Substitutions in a nanobody against a SLOG family protein

The target was a SLOG family protein from Christensenella intestinihominis, or possibly one domain of it. The site was a mostly helical surface where hydrophobic side chains lay among acidic ones.

Target sequence: MKKYTCCFTGPGPERLPFSMTCRSLRRDFLYERILSAIVEKRKHDHCRTFLCGMDQGADLLCAQAVLELKEEFCASIRLACVLTYPGQAEDWPKKAREQYQSILERADRRIVLQDEETNGCLLAQKRFMIKRSSHLIAVSNGIYGGLPAYAVDYARKRGLSITVIEPALPSGHIL

Starting nanobody sequence: QVQLQESGGGLVQPGGSLRLSCAASGTGGSLILAGWYRQAPGKERELVASIVADDHTKYAESVEGRFTISRDNVKNTLYLQMNSLKPEDTAMYYCRDRISDSWGQGTQVTVSS

Predicted structure:
């Protein structure tokens, strides 16, 4: 089970080089790379379960990508949402909350780690997902710090296969 | 808002070939997760072929080996090459951009002797 499980990590919306509320070339470029990474994990590593923390930002794109691939391309893959507490999205902007709820309604499994917010609940979430995975797809904007850097370091120490996707456009791809 | 326009349908003999095209225009017209669907009279719409990032493709079992999906990212156009056509392939064919959840108006394919 762990052998065929992949988890995601990535930055919040403030660290992405595009708006989460508008479709853009930069968002499409990242989304295409996320889709490709998931397909590669399915084909080459036989991953069937994808764990997502459902945080605002890159996580929502990753979760959406799993669902769209499941429905359109790879019926064998599953999305499991690992939530810190039931009210995780209550203070988010309306559009983000709607996407979050839409994803949860379509997810194959929902795991809620605790009843209410506490200090360290996001750290516990990252550890929970990484301990149950052999693969990590990490969206990174090239600057490590805080929980994203911790998650990658923790996965590396535990021997996970790590795929890094940079959200910025590559040098020489000017649109 | 993405607009999709199919073309290339028509009447063809069994064993013949057709090439369908779907031109995407408007905001966010990239076809990064897209596909062809078909609907025969009295039946539900079904997936025929899909294409995703780095040209990974998938086909319905009934068309595998006969149909080829492709795209041209410069022209922002999705294609379906349909070879060895059978009467069972008769249907209205629709292009879909999954990212915008947009559908074209459809193009009729009729395979009849």
């Amino acid at each position: 089970m762990k052998k065929y499980t992949c988890c995601f990590t990535g930055p919040g919306p403030e660290r992405l080089p595009f708006s989460m509320t508008c479709r853009s070339l930069r968002r499409d470029f990242l989304y295409e790379r996320i889709l490709s990474a998931i397909v590669e994990k399915r084909k080459h590593d036989h991953c069937r379960t994808f764990l997502c923390g459902m945080d605002q930002g890159a996580d929502l794109l990753c979760a959406q990508a799993v669902l769209e691939l499941k429905e359109e391309f790879c019926a064998s893959i599953r999305l499991a949402c690992v939530l810190t507490y039931p009210g995780q999205a209550e203070d988010w902007p309306k559009k983000a909350r709607e996407q979050y709820q839409s994803i949860l309604e379509r997810a194959d499994r929902r795991i809620v780690l605790q009843d209410e917010e506490t200090n360290g609940c996001l750290l516990a979430q990252k550890r929970f997902m990484i301990k149950r995975s052999s693969h990590l797809i990490a969206v990174s904007n090239g600057i490590y710090g805080g929980l994203p850097a911790y998650a990658v370091d923790y996965a590396r120490k535990r021997g996970l296969s790590i795929t890094v996707i940079e959200p910025a456009l590559p040098s020489g791809h000017i649109l | 808002q993405v607009q999709l326009q199919e073309s290339g349908g028509g009447l063809v003999q069994p064993g013949g070939s057709l090439r369908l095209s779907c031109a995407a225009s408007g905001t966010g017209g990239s076809l990064i997760l897209a596909g062809w669907y078909r609907q025969a009279p009295g039946k539900e719409r079904e997936l025929v072929a899909s294409i995703v990032a780095d040209d990974h493709t998938k086909y319905a079992e009934s068309v595998e080996g006969r149909f080829t999906i492709s795209r041209d990212n410069v022209k922002n156009t999705l294609y379906l090459q349909m070879n060895s056509l059978k009467p069972e392939d008769t249907a209205m064919y629709y292009c879909r951009d999954r990212i915008s959840d947009s559908w074209g108006q459809g193009t009729q394919v009729t395979v009849s002797s």

Residues are numbered sequentially along each chain, not by an antibody scheme. Every structure and outcome here came from a computational prediction of the interface, and none from an experiment.

The target's helices supplied Tyr31, Leu35, Ser36, Val39 and Leu69, along with the acidic Asp28, Glu32, Glu40, Glu68 and Glu72, while its loops added Arg23 and Phe73. The starting binder used all three of its binding loops, CDR1, CDR2 and CDR3, plus a little of its framework. Each step was made on the best design so far and compared with it.

The first step, Ile99Val in CDR3, scored below the starting design. Ile99 had rested against target Arg23 and Tyr31. Valine, one carbon shorter, lay against Asp28 and Glu32 in a different binding pose, with a backbone hydrogen bond to Arg23. An aromatic ring was plausibly a better partner for a hydrophobic side chain than two acids were. Isoleucine stayed.

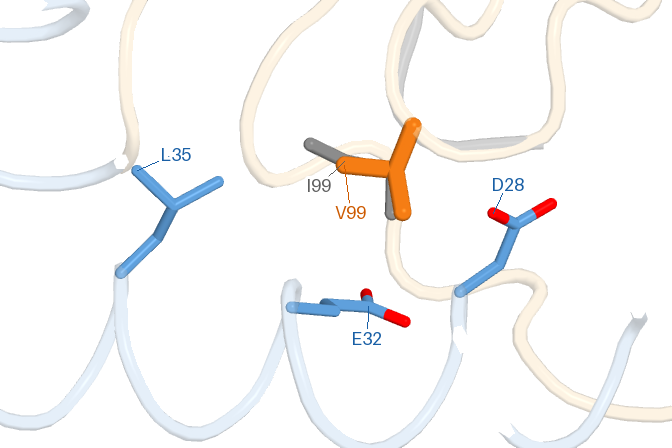
Ile99Val near target Asp28, Glu32 and Leu35 (blue), with the old side chain gray, the new one orange, and the old binder laid onto the new pose. Throughout, dashed lines are the polar contacts of just the one model drawn; the text goes by what most predictions agree on, which may be fewer bonds.

Arg98Lys, also in CDR3, was predicted to be advantageous. Arginine had packed against target Glu68 and formed a salt bridge with Glu71. Lysine kept both contacts and added packing and a salt bridge with Glu72, although the target's like-charged Arg106 remained close. Its compact charged group may have fitted this acidic cluster better. Elsewhere, binder His56 replaced Asp54 as the hydrogen-bond partner of target Ser36. Lys98 was carried forward.

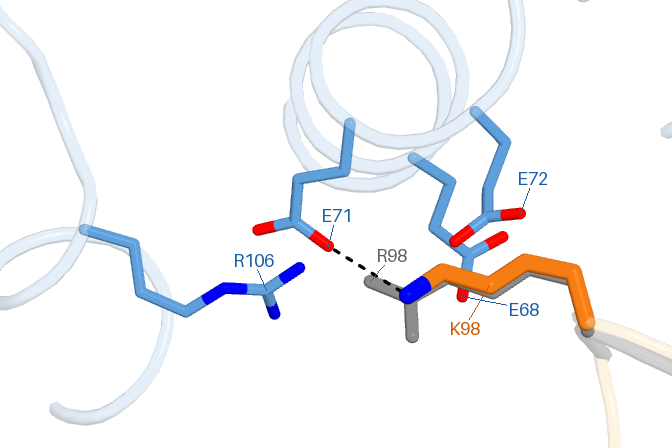
Arg98Lys with target Glu68, Glu71, Glu72 and Arg106.

With Ser30Asn/Ile32Val in CDR1, predicted binding was greatly reduced. In the best design so far, Ser30 hydrogen-bonded to target Asp28, and Ile32 spanned Asp28, Tyr31, Glu32 and Leu35. The variant could not be placed reliably on the target, so there were no new contacts to interpret. Either substitution could have been responsible, and both were dropped.

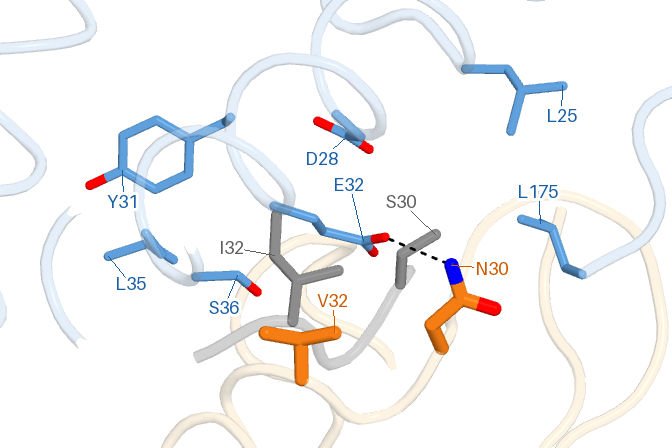
Ser30Asn/Ile32Val with target residues including Asp28, Tyr31, Glu32 and Leu35.

Leu33Phe in CDR1 was expected to give a weaker binder. Leucine had touched target Leu35 and Glu68, whereas the ring met Leu35, Glu72 and Phe73. The binder shifted, its Gly28 losing a backbone hydrogen bond to target Arg23 and its Ile32 leaving Asp28 and Tyr31. Making room for the ring apparently cost contacts elsewhere in CDR1, and the variant was set aside.

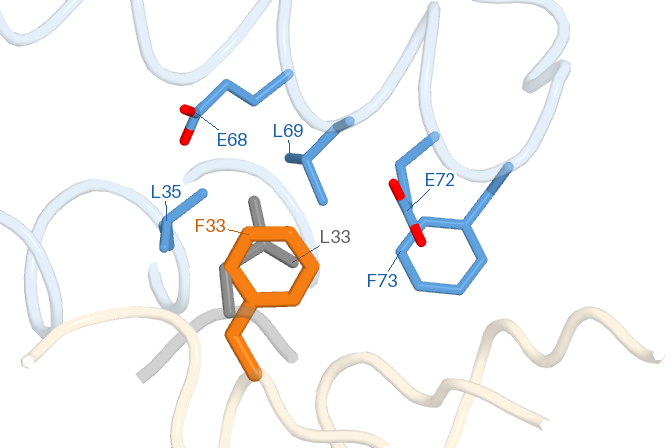
Leu33Phe among target Leu35, Glu68, Leu69, Glu72 and Phe73.

Gly28Leu in CDR1 scored far below the best design so far. Glycine's backbone hydrogen bond to target Arg23 gave way to a glancing contact with Leu25, and in the shifted pose binder His56 lost its hold on target Ser36. Glycine allows backbone conformations that other residues resist, and this loop may have needed one. It was retained.

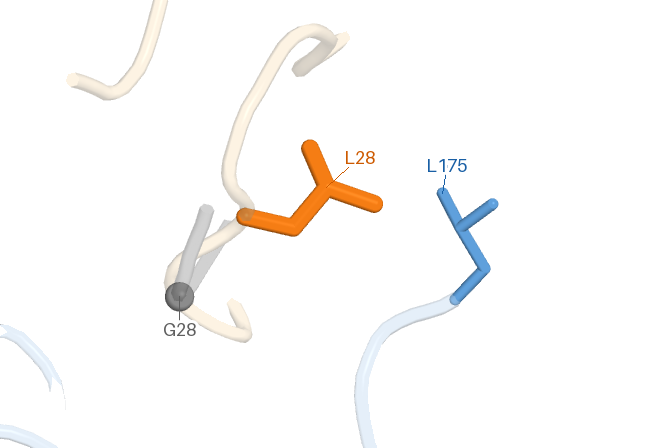
Gly28Leu with target Leu175, the old binder superimposed on the new pose.

The next step, Leu33Phe/Ala53Ser, was expected to enhance affinity greatly. Phe33 kept leucine's contacts with target Leu35 and Glu68 and also reached Leu69 and Phe73. In CDR2, Ser53 packed against target Glu32 as alanine had, and added a hydrogen bond to it. Since Leu33Phe alone had scored lower on the same background, serine made the difference when the ring was present, perhaps by steadying the pose. Ala53Ser was never tried alone, so its value without the ring remained unknown. Both were carried forward.

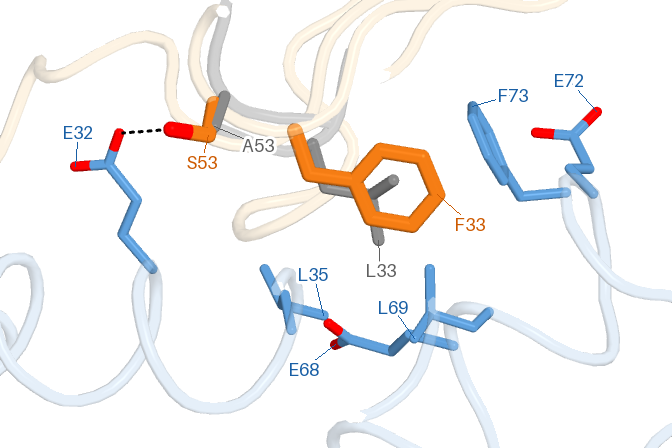
Leu33Phe/Ala53Ser with target Glu32, Leu35, Glu68, Leu69, Glu72 and Phe73.

Phe33Val was predicted to be severely damaging. The ring had joined target Leu35, Glu68, Leu69 and Phe73 in one patch of contact, and with valine no dependable binding pose emerged. A short, branched side chain probably could not reach across that patch. Phe33 stayed.

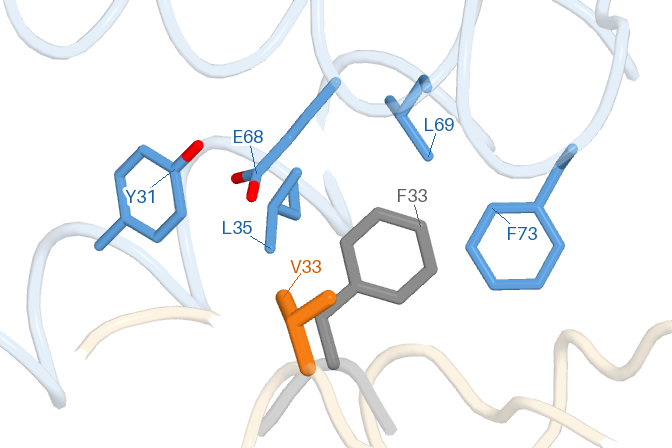
Phe33Val with target Tyr31, Leu35, Glu68, Leu69 and Phe73.

Ile99Val was then tried on the updated design and scored far below it. Packing against target Arg23 again became a backbone hydrogen bond, and valine lay against Asp28, Tyr31 and Glu32. As the pose moved, binder Gly28 lost target Arg23, and binder Ser30 and Ile32 stopped packing against Asp28. The Tyr31 contact survived this time, suggesting that isoleucine also mattered for positioning the binder. Valine was again discarded.

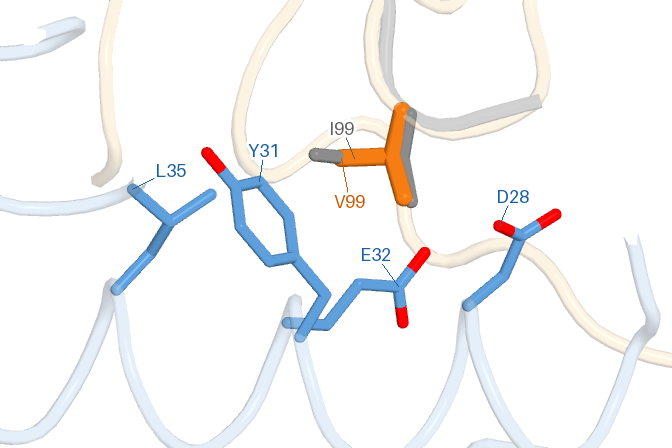
Ile99Val with target Asp28, Tyr31, Glu32 and Leu35, the old binder laid onto the new pose.

Combining two earlier substitutions as Gly28Leu/Ile99Val sharply reduced predicted binding. Leu28 found hydrophobic partners in target Leu25, Phe29 and Leu169, but lacked glycine's bond to Arg23. Val99 made the same contacts as in the preceding step, and the displaced binder's Ile32 left target Asp28 and Tyr31. The new packing seemingly did not repay these losses, and neither substitution was kept.

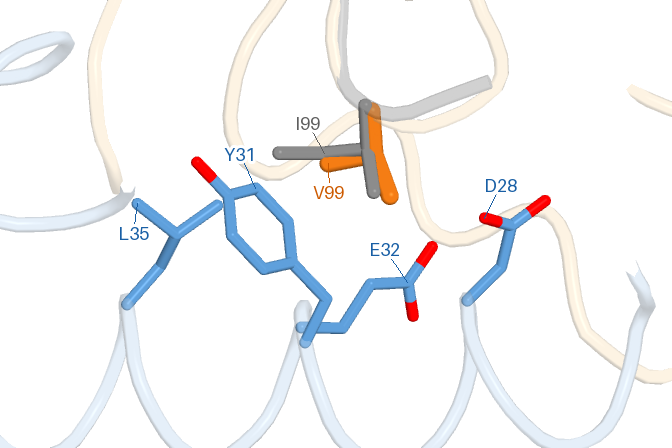
Ile99Val in the double variant, with target Asp28, Tyr31, Glu32 and Leu35 and the old binder overlaid on the new pose.

Gly29Tyr in CDR1 was expected to make a much weaker binder. Glycine had only grazed target Arg23, while tyrosine packed against Asp28 and Phe29. However, the neighbouring binder Gly28 lost its hydrogen bond to Arg23. A residue with little contact of its own may still shape a loop for its neighbours. Gly29 remained.

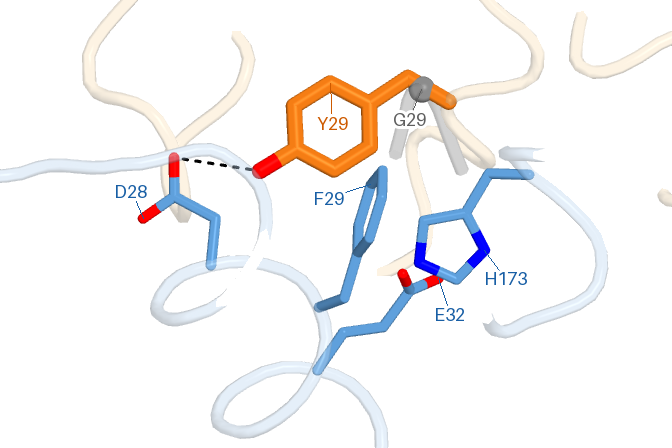
Gly29Tyr with target Asp28, Phe29, Glu32 and His173, the old binder laid onto the new pose.

Predicted binding improved with Asp54Gln in CDR2. Both side chains made only marginal contact with target Glu32, so the contacts did not explain the gain. One possibility was that removing a negative charge eased repulsion from this acidic surface, an effect that needs no direct touch. Gln54 was carried forward.

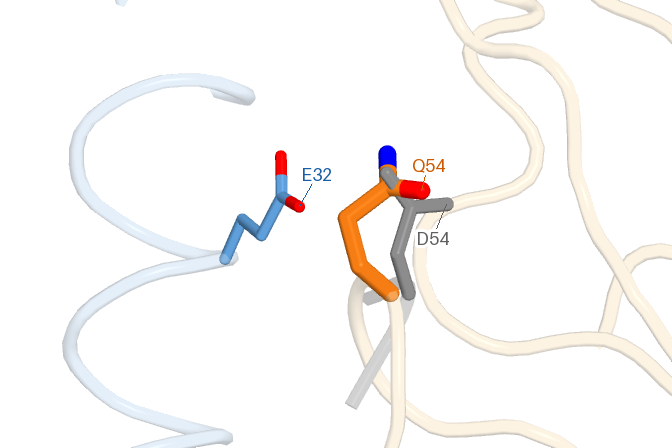
Asp54Gln beside target Glu32.

Val52Leu in CDR2 scored far below the new best design so far. Both residues packed against target Leu35 and Phe73. Polar contacts appeared elsewhere, including a hydrogen bond from binder Tyr37 to target Glu72, but binder Ile32 lost Tyr31 and Leu35. The larger leucine may have disturbed the shared packing around Leu35, and valine was kept.

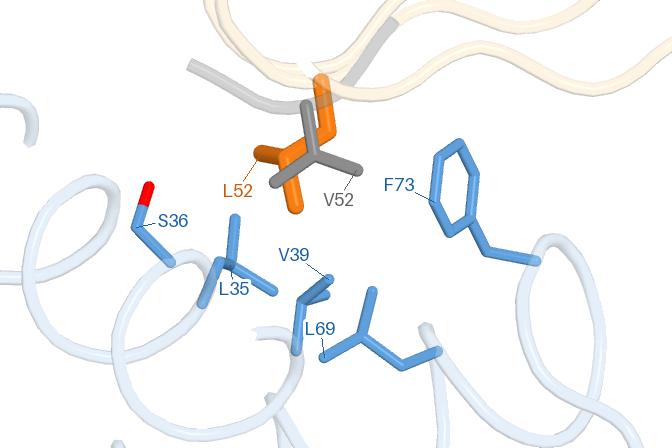
Val52Leu with target Leu35, Ser36, Val39, Leu69 and Phe73.

Leu31Asn/Ser53Glu, spanning CDR1 and CDR2, was predicted to be highly damaging. Leu31 had merely brushed target Arg23, while Ser53 had hydrogen-bonded to Glu32. The variant's placement was too uncertain to assign contacts. Glutamate beside Glu32 would plausibly be repelled, but losing Leu31 might also have unsettled CDR1, and the effects could not be separated. Both were dropped.

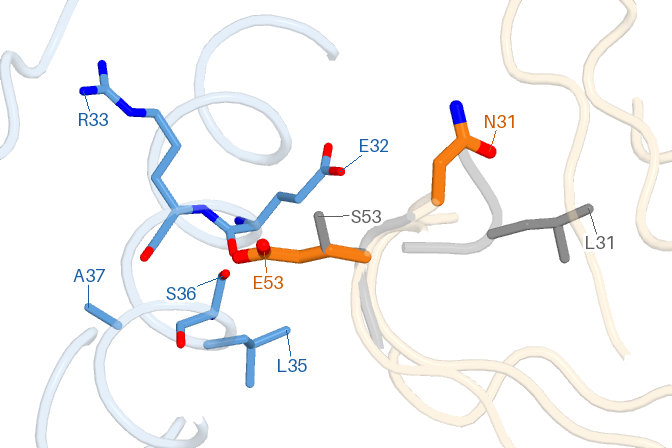
Leu31Asn/Ser53Glu laid onto the earlier design's pose, with target Glu32, Arg33, Leu35, Ser36 and Ala37.

Phe33Tyr was expected to reduce affinity substantially. In the best design so far, phenylalanine lay against target Glu68, Leu69, Glu72 and Phe73. Tyrosine hydrogen-bonded to Glu72 and touched Leu35 and Phe73, but left Glu68 and Leu69. The pose shifted, breaking the bonds from binder Gly28 and Ser30 to target Arg23 and Asp28. Accommodating the added hydroxyl may have pulled CDR1 out of place. Phenylalanine was retained.

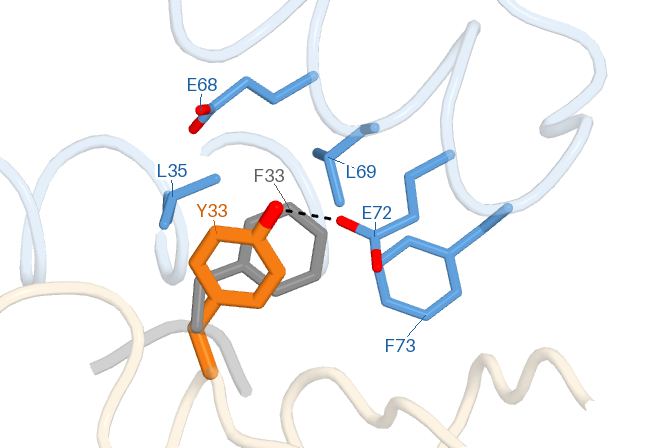
Phe33Tyr among target Leu35, Glu68, Leu69, Glu72 and Phe73.

Ser53His in CDR2 greatly reduced predicted binding. Serine's hydrogen bond and packing with target Glu32 were exchanged for a bond to Ser36 and packing against Ser36 and Val39. The binder moved, and its Gly28 and Ser30 again lost their bonds to target Arg23 and Asp28. Histidine was probably too bulky for serine's place, and it was not kept.

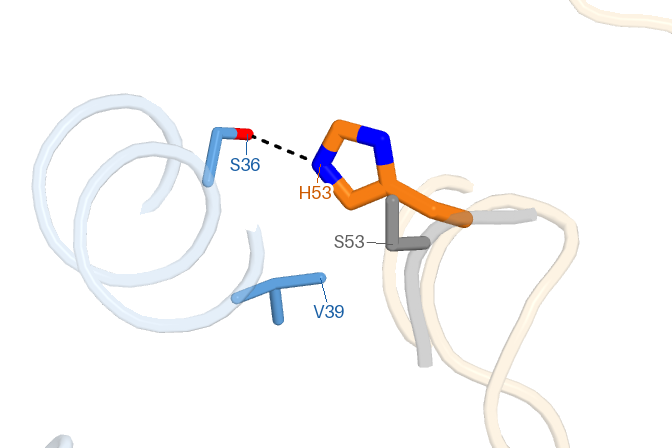
Ser53His with target Ser36 and Val39, the old binder superimposed on the new pose.

The best design overall carried Leu33Phe/Ala53Ser/Asp54Gln/Arg98Lys. It scored far above the starting design, and its interface was predicted with confidence.

Final sequence: QVQLQESGGGLVQPGGSLRLSCAASGTGGSLIFAGWYRQAPGKERELVASIVSQDHTKYAESVEGRFTISRDNVKNTLYLQMNSLKPEDTAMYYCRDKISDSWGQGTQVTVSS

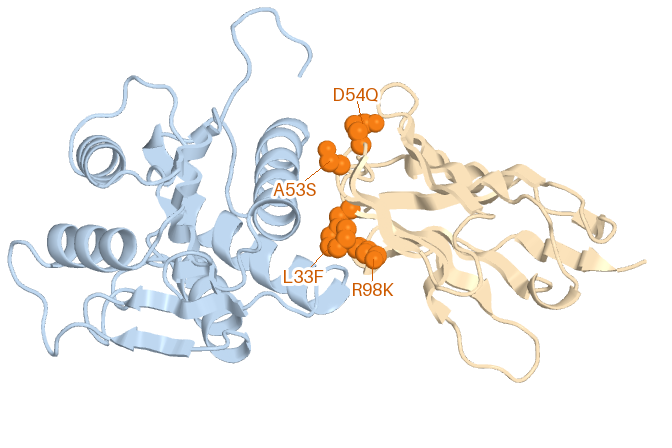
The whole final complex, with the target pale blue, the binder pale orange, and side chains that differ from the start as orange spheres.

Against this target, the predictions favored a closely fitted hydrophobic centre, with binder Ile32, Phe33, Val52 and Ile99 covering target Tyr31, Leu35, Leu69 and Phe73. Position 33 did best as phenylalanine, provided that position 53 was serine, small and able to hydrogen-bond to target Glu32. Around that centre, they favored neutral glutamine over aspartate at 54 and lysine over arginine at 98. Binder Arg71, Arg96 and Asp97 formed salt bridges with target Glu32, Glu72 and Arg23, respectively, and binder His56 and Lys58 lay against Phe73, though none of these was varied.

The predictions disfavored bulky replacements for the glycines at 28 and 29, valine or tyrosine at 33, leucine at 52, histidine at 53 and valine at 99. Many of these made new contacts while weakening the hold of CDR1. The favored designs preserved it, with binder Gly28 bonded to target Arg23 and binder Ile32 seated on the helix running from Asp28 to Leu35.